# Editing a nanobody against a Sphingomonas thymidylate synthase

The target is a protein annotated as thymidylate synthase from an unclassified Sphingomonas, possibly just one domain of it. Its site is mostly helical, with hydrophobic side chains bordered by charged ones.

Target sequence: MLIHRQGEWLSAVIGSQSVMMSTETGNYLSLSRIGSRIWELIAQPISLSALCDRLMQDFDVHPDLCRTEVEAFLQALVKHQAVSLSSAAG

Starting nanobody (VHH): QVQLVESGGGLVQAGGSLRLSCAASGFSEFRSAMGWYRQAPGKEREFVAAINLLLLTTYYADSVKGRFTISRDNAKNTVYLQMNSLKPEDTAVYYCAVPRAGGDYRSVDADYWGQGTQVTVSS

The two are predicted to dock like this:
């Protein structure tokens, strides 16, 4: 599974949170510290396994939990049209 | 090891307010959600509210929308439930929980549960 950023989004740090705004819709997303790190790591297309490997360097998390929680977060971003997902199998 | 400790329960008159706290320890802050659930005597445990810990979005059962607010302390692994305009039917043991990874936040299916805190609303 390959992860792509989608749409036109601006982000800024406000206090201890990051905020993303779509320049196309005006919708906002607030990101936790961990959510912000994921957003940074997908600036260029990246596989789910590579993303999780990078996150496990930054956070003490079991591989299975990392994969499951990252997938849940990515589905939320897909719903908000901030990410698209592709697979090699089509 | 994961521990969830609820506090803030008690006896309150109808129309009153309470604020529940859930302090979490022993698990990664990487979890995508935490939630509040409740169980009244003779009833099944039911969903009350949840917060996505990565995207900071909130979810509520229809019966509590507009009255209850879930929030998180940005500096701590602590989640709160502000309960306003309390009704006698809100009387229950309230549990903090970490929903099963990848699961439906609205289900009562959770990986970890606290021991619960009693909320009693008198008329």
């Amino acid at each position: 599974m390959l992860i792509h950023r989608q749409g036109e989004w601006l982000s800024a740090v406000i206090g201890s949170q990051s905020v993303m705004m779509s320049t196309e819709t005006g919708n906002y997303l607030s990101l936790s510290r961990i959510g912000s790190r994921i957003w940074e790591l997908i600036a260029q297309p990246i596989s789910l396994s590579a993303l999780c490997d990078r996150l496990m360097q930054d956070f003490d998390v079991h591989p299975d939990l990392c994969r499951t929680e990252v997938e849940a977060f990515l589905q939320a971003l897909v719903k908000h049209q901030a990410v698209s997902l592709s697979s090699a199998a089509g | 090891q994961v521990q969830l400790v609820e506090s803030g329960g008690g006896l309150v008159q109808a129309g009153g307010s309470l604020r529940l706290s859930c302090a979490a320890s022993g698990f990664s802050e990487f979890r995508s959600a935490m939630g509040w659930y409740r169980q009244a005597p003779g009833k099944e445990r039911e969903f009350v509210a949840a917060i996505n810990l990565l995207l900071l979005t909130t979810y509520y059962a229809d019966s509590v929308k507009g009255r209850f607010t879930i929030s998180r302390d940005n500096a701590k692994n602590t989640v709160y439930l502000q309960m306003n305009s309390l009704k006698p039917e809100d009387t229950a043991v309230y549990y903090c929980a970490v929903p099963r990874a990848g699961g439906d936040y609205r289900s009562v299916d959770a990986d970890y549960w606290g021991q619960g805190t009693q909320v009693t609303v008198s008329s």

None of these binders has been made or tested, so all structures and outcomes are computed. Numbering runs sequentially along each chain, not by an antibody scheme. Residues belong to the binder unless labelled as the target's, and "the template" is the best design so far.

## 1. G102Q

G102 in CDR3 only grazes target T68. Versus the template, the G102Q variant is predicted to be about as good a binder. Glutamine merely brushes target E71 and A72, apparently adding too little to matter, so glycine stays.

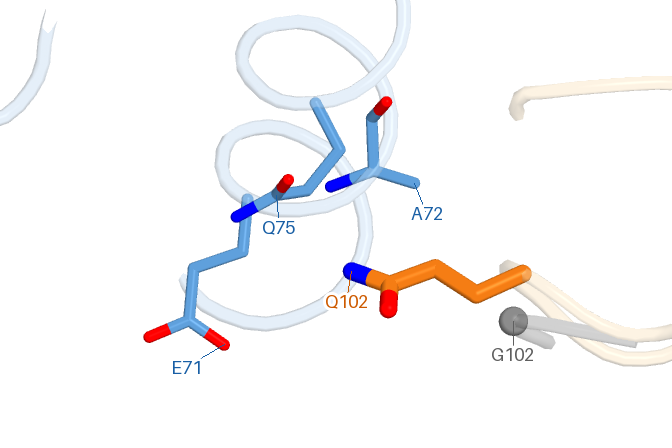
G102Q near target E71, A72 and Q75, with the old binder overlaid on the new pose (old side chain gray, new orange, target blue). These views use one predicted model apiece and draw its polar contacts as dashes; the text goes by what most predictions agree on, which may be fewer bonds.

## 2. S32W

S32 in CDR1 hydrogen-bonds to target E69, including through the backbone. Once S32W is introduced, predicted binding weakens. The model finds no reliable placement, perhaps because tryptophan lacks the hydroxyl and is too bulky here.

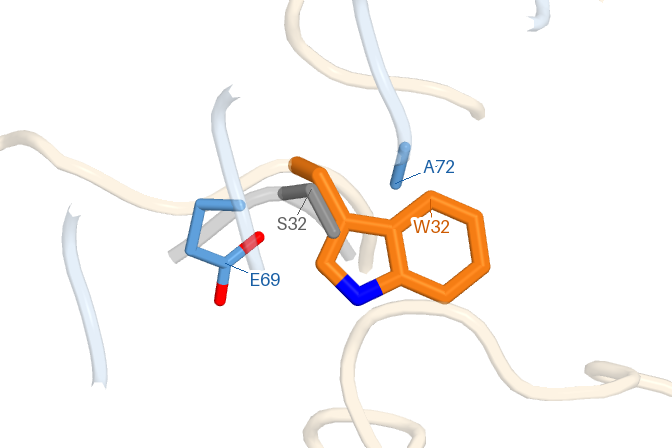
S32W beside target E69 and A72.

## 3. E29R/F30H/L54E

In CDR1, E29 skims target I34, while F30 sits in a largely hydrophobic patch of target I34, L55, F59, V61, C66, E69 and V70. L54 in CDR2 contacts target S32, I34 and F73. The edited binder is predicted to underperform the template. Its pose is uncertain. Polar replacements plausibly suit these greasy surfaces poorly, though no edit is isolated.

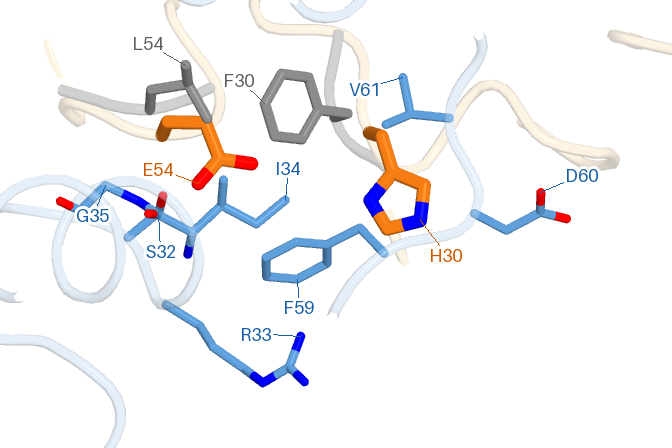
F30H/L54E overlaid on the earlier pose, near target S32, I34, F59 and V61.

## 4. F30I

F30 spans that hydrophobic patch. Versus the template, F30I is expected to bind about as well. Isoleucine reaches only target I34, F59 and V61, which seems sufficient in this background. The template keeps phenylalanine.

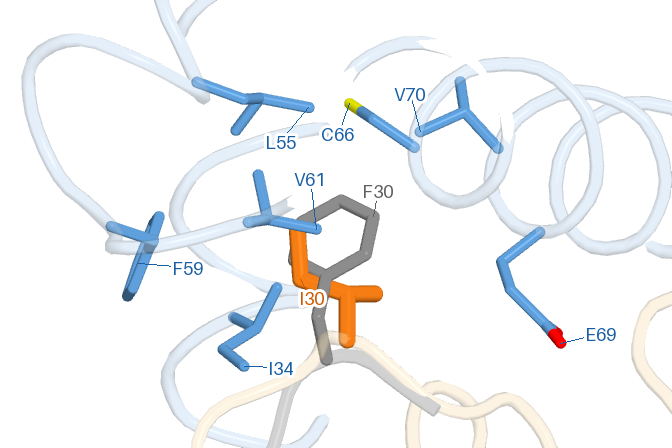
F30I among target I34, L55, F59 and V61.

## 5. L54W

L54 pairs backbones with target S32 and leans against target I34 and F73. With L54W, the binder is predicted to become much tighter, and this is the new template. Tryptophan keeps the pairing and extends to target I38, E69 and V70. Its broad ring likely fills space between helices that leucine leaves empty.

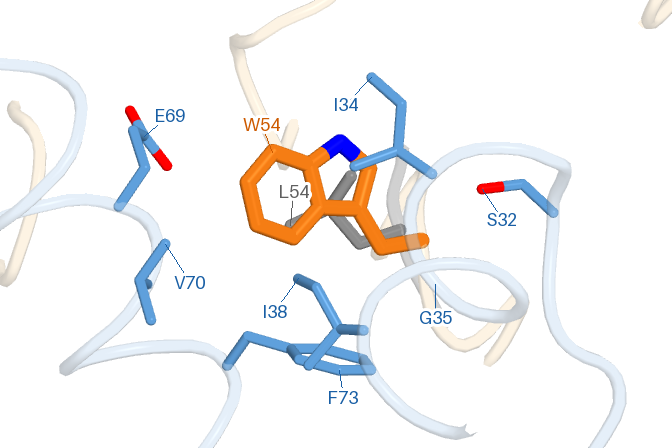
L54W among target I34, I38, V70 and F73.

## 6. S32T/L55E/G102E

S32 bonds to target E69, L55 in CDR2 rests on target L29 and F73, and G102 grazes target T68. This design underperforms the template in the prediction. T32 keeps its bonds, E55 and T57 hydrogen-bond to target H80, and E102 finds no lasting partner. Placing a charge against target F73 may cost more than the new bonds return, but the edits are confounded.

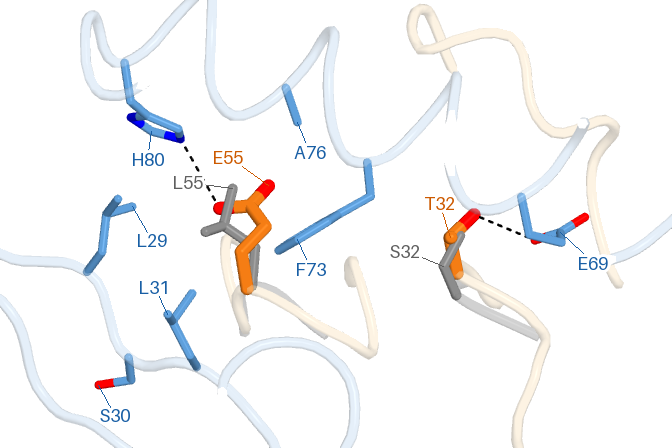
S32T/L55E near target L29, E69, F73 and H80.

## 7. L53S

L53 in CDR2 makes a backbone hydrogen bond to target S32. Versus the template, L53S is predicted to be the weaker binder. The bond survives, so the contacts don't explain the drop. Leucine may help shape the loop.

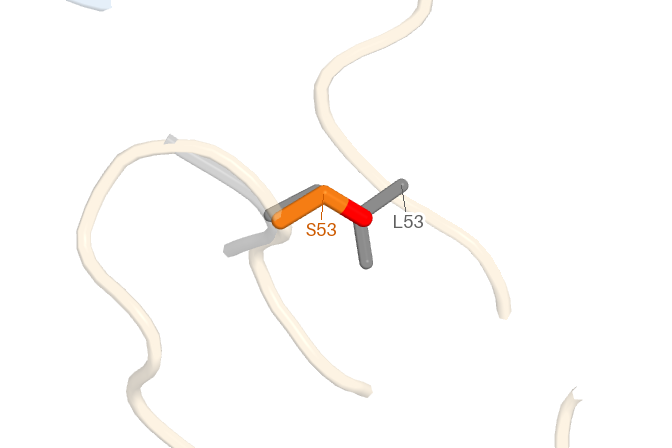
L53S, with no target residue close enough to draw.

## 8. F30K/L53N/L55N

F30 occupies the hydrophobic patch, L53 bonds to target S32, and L55 touches target L29 and F73. Once these edits are in, predicted binding is far weaker. No dependable pose emerges, plausibly because so much hydrophobic surface disappears at once.

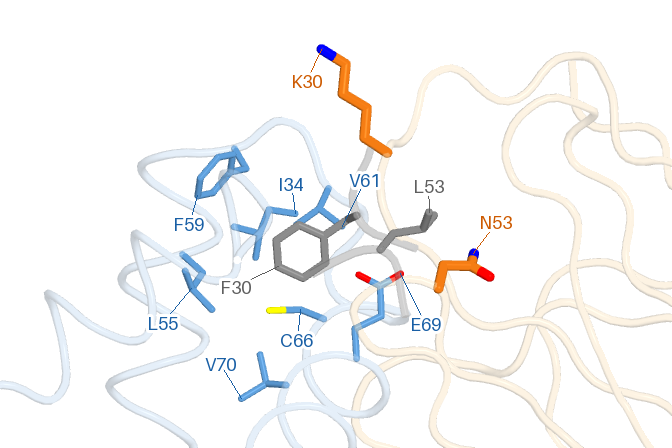
F30K/L53N with target I34, F59, V61 and V70.

## 9. L53Y

L53 meets target S32 through a backbone hydrogen bond. The binder bearing L53Y is expected to underperform the template. That bond persists, but binder S32 loses its backbone bond to target E69, and binder L55 leaves target L29. The ring may nudge both loops out of position.

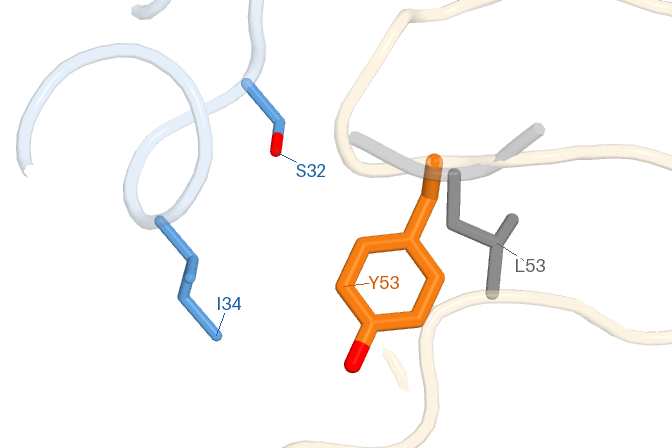
L53Y beside target S32 and I34.

## 10. R31K

R31 in CDR1 lies against target L65 and forms a salt bridge with target E69. Versus the template, the R31K variant is predicted to be the weaker binder. Lysine keeps both interactions, leaving the result unexplained by contacts.

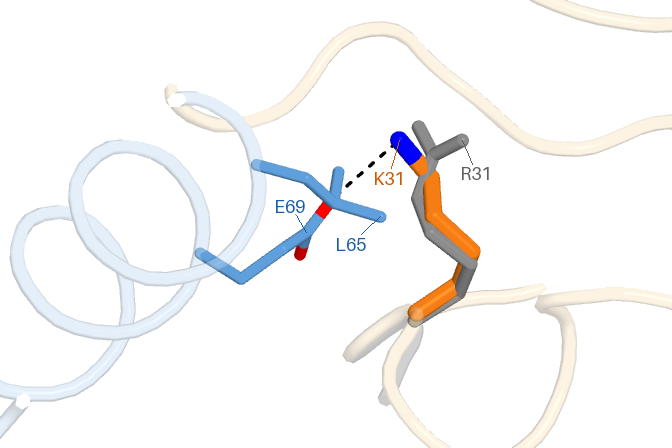
R31K beside target L65 and E69.

## 11. W54N

W54 nestles among target I34, I38, E69, V70 and F73. With W54N, modelled binding becomes far weaker. The pose is no longer trustworthy, suggesting that a small amide cannot replace the ring's packing.

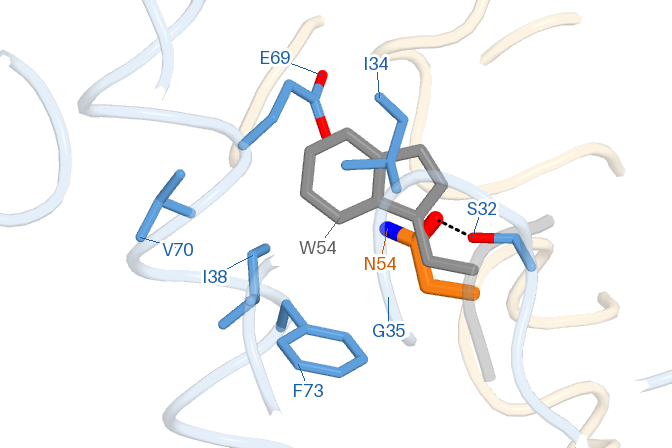
W54N among target I34, I38, V70 and F73.

## 12. A101D

A101 in CDR3 rests on target T68. The binder bearing A101D is predicted to outperform the template, and replaces it. Aspartate keeps that contact but sits near the like charge of target E69, which loses its salt bridge to R31 and gains a bond to the G102 backbone. That rearrangement may outweigh the repulsion.

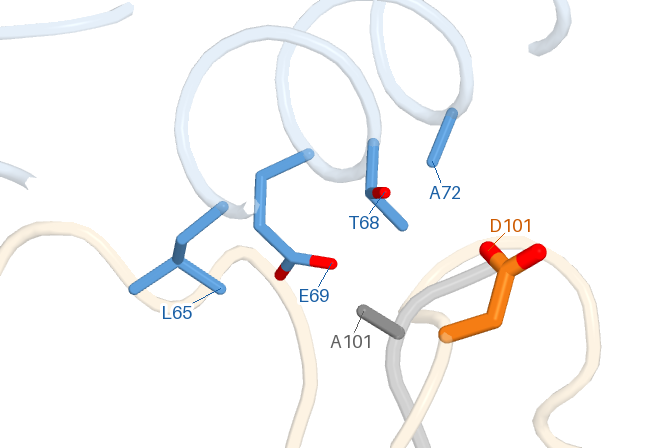
A101D near target L65, T68, E69 and A72.

## 13. F30I/L53F/G102D

F30 fills the hydrophobic patch, while L53 and G102 make backbone bonds to target S32 and E69, respectively. Versus the template, this is expected to be a much weaker binder. It cannot be placed reliably. F30I alone is neutral in an earlier background, so suspicion leans toward the ring at 53 or another acid near target E69.

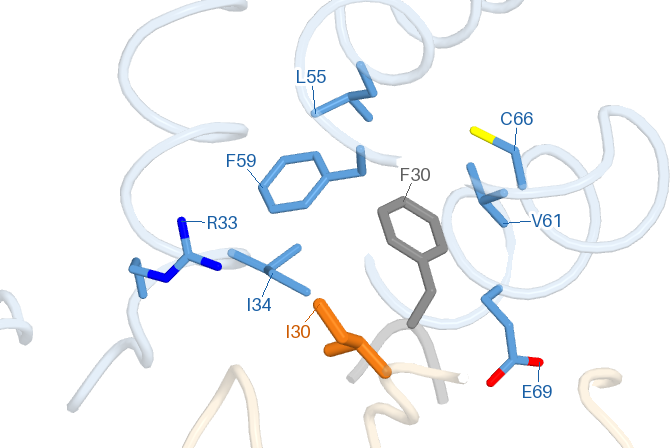
F30I overlaid on the earlier pose, near target I34, F59 and V61.

## 14. G103L

G103 in CDR3 scarcely reaches target A72. Once G103L is introduced, predicted binding weakens sharply. Leucine contacts target A72 and Q75, but D101 leaves target T68 and G102 loses its bond to target E69. In this template, the side chain seems to displace the loop.

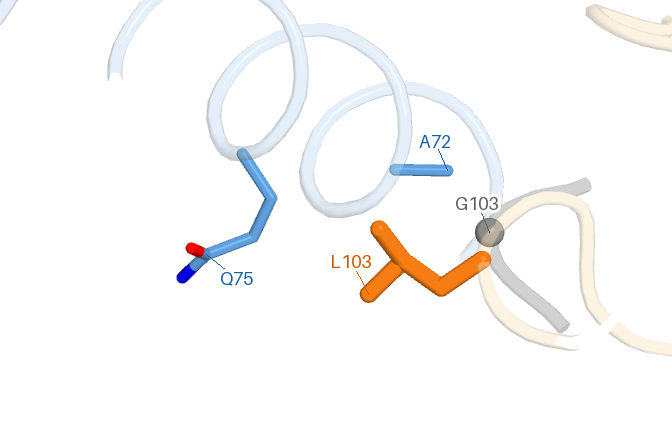
G103L beside target A72 and Q75.

## 15. D101I

D101 touches target T68, close to target E69. The D101I binder is predicted to fall far short of the template. Isoleucine packs against both and the R31 salt bridge returns, but the G102 backbone bond goes. As with alanine versus aspartate, the arrangement with that backbone bond appears preferable.

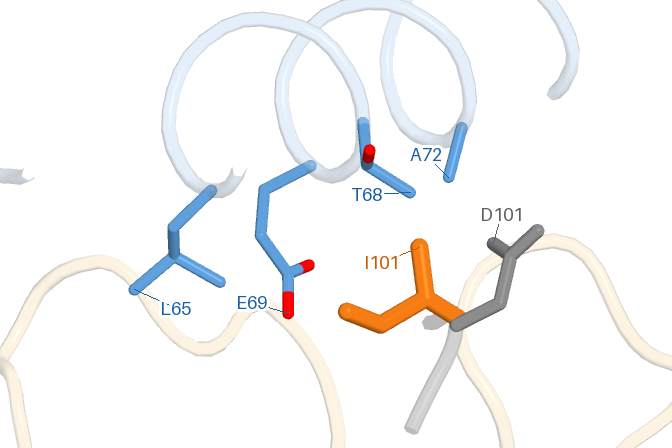
D101I near target L65, T68, E69 and A72.

## 16. F30W/L56D/G103L

F30 sits in the hydrophobic patch, L56 in CDR2 touches target S30, and G103 grazes target A72. Versus the template, this is predicted to be a far stronger binder, and all three edits carry forward.

W30 adds target L65 to its contacts, D56 has no steady partner, and L103 lies along target E71, A72 and Q75, now without costing the G102 bond. T57 gains target A76 and H80, while L53 loses its bond to target S32. Since G103L alone is unfavorable, the combination may seat the binder differently, and no single edit can take the credit.

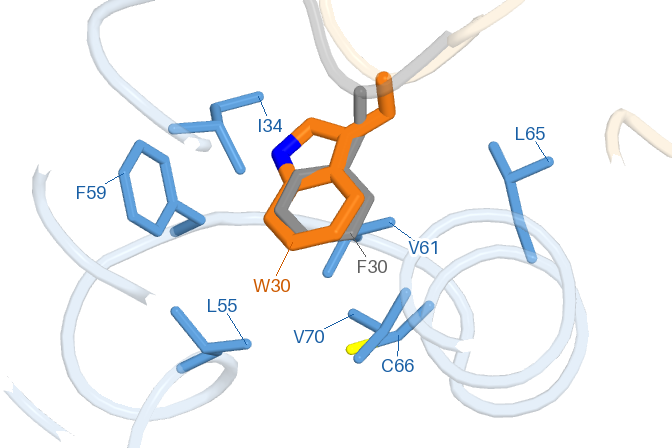
F30W among target I34, F59, V61, L65 and V70.

## 17. L55F

Binder L55 now contacts target F73, A76 and L77. With L55F, expected binding becomes weaker. Phenylalanine keeps these and adds target M20, L29, L31 and H80, so lost contacts aren't the explanation. Crowding is one possibility.

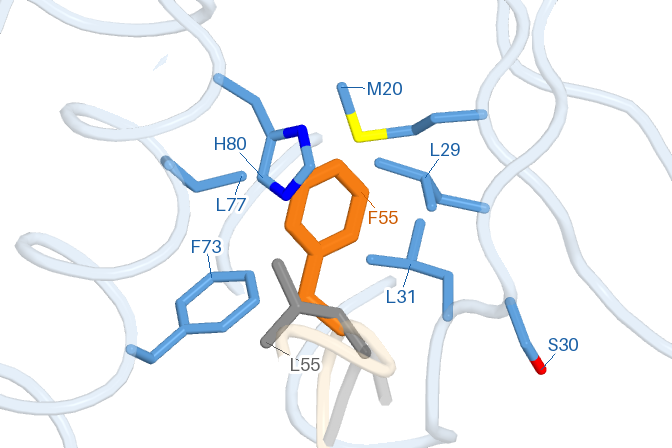
L55F among target M20, L29, F73, L77 and H80.

## 18. R31S

R31 rests against target L65. The R31S binder is predicted to underperform the template by a wide margin. Serine only brushes target E69, and L103 loses target Q75. Even without its salt bridge, arginine may contribute through reach and through positive charge near an acidic surface.

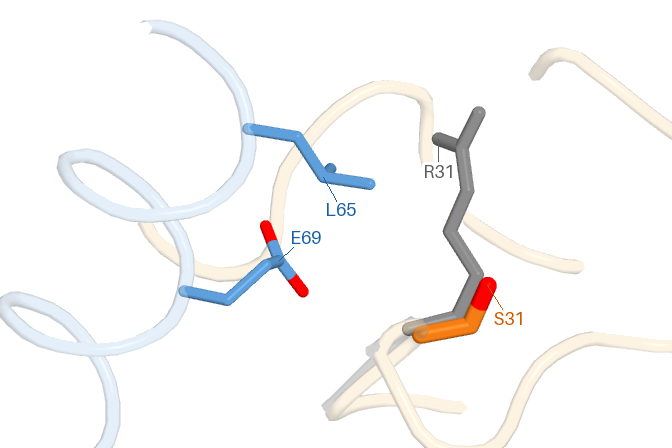
R31S beside target L65 and E69.

## 19. E29D/W30L/G102R

E29 now forms a salt bridge with target R33 and touches target I34, W30 fills the hydrophobic patch, and G102 bonds to target E69. Versus the template, this is modelled as a far weaker binder. R102 gains a salt bridge to target E69, but D29 loses target R33, and L30 misses target L55, L65 and V70. Together, these losses likely outweigh the gain.

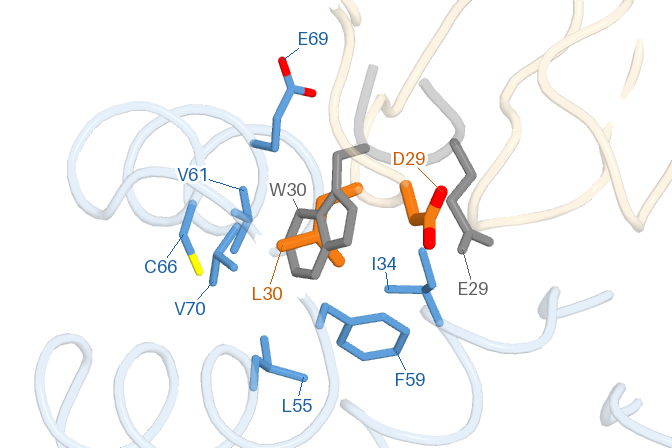
E29D/W30L near target I34, F59, V61 and C66.

## What the target wants

The best overall is design 16, carrying F30W/L54W/L56D/A101D/G103L. It has a confidently modelled interface and is predicted to bind far better than the start.

Final sequence: QVQLVESGGGLVQAGGSLRLSCAASGFSEWRSAMGWYRQAPGKEREFVAAINLWLDTTYYADSVKGRFTISRDNAKNTVYLQMNSLKPEDTAVYYCAVPRDGLDYRSVDADYWGQGTQVTVSS

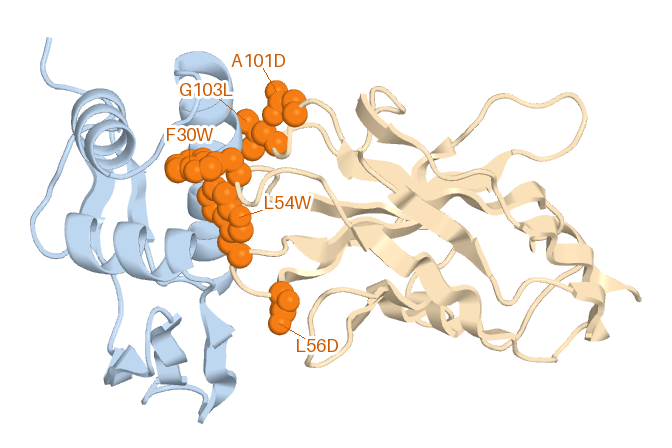
The final complex, with the target pale blue, the binder pale orange and side chains changed from the start as orange spheres.

The predictions favor large hydrophobic anchors at 54 and 30. W54, against target I34, I38 and F73, has the clearest support. W30 covers the patch around target F59 and V61, though its evidence comes only alongside D56 and L103.

Around these, they favor leucine at 53 and 55, arginine at 31, and a small hydrogen-bonding serine at 32. In CDR3 they favor D101 with G102, whose backbone bonds to target E69. At the rim, E29 pairs with target R33, and T57 to Y59 meet target A76, K79 and H80.

They disfavor small polar or charged replacements at the anchors, the aromatic rings tried at 32, 53 and 55, and L103 without its companion edits. Extra contacts alone do not ensure tighter predicted binding, so check what the neighboring residues lose.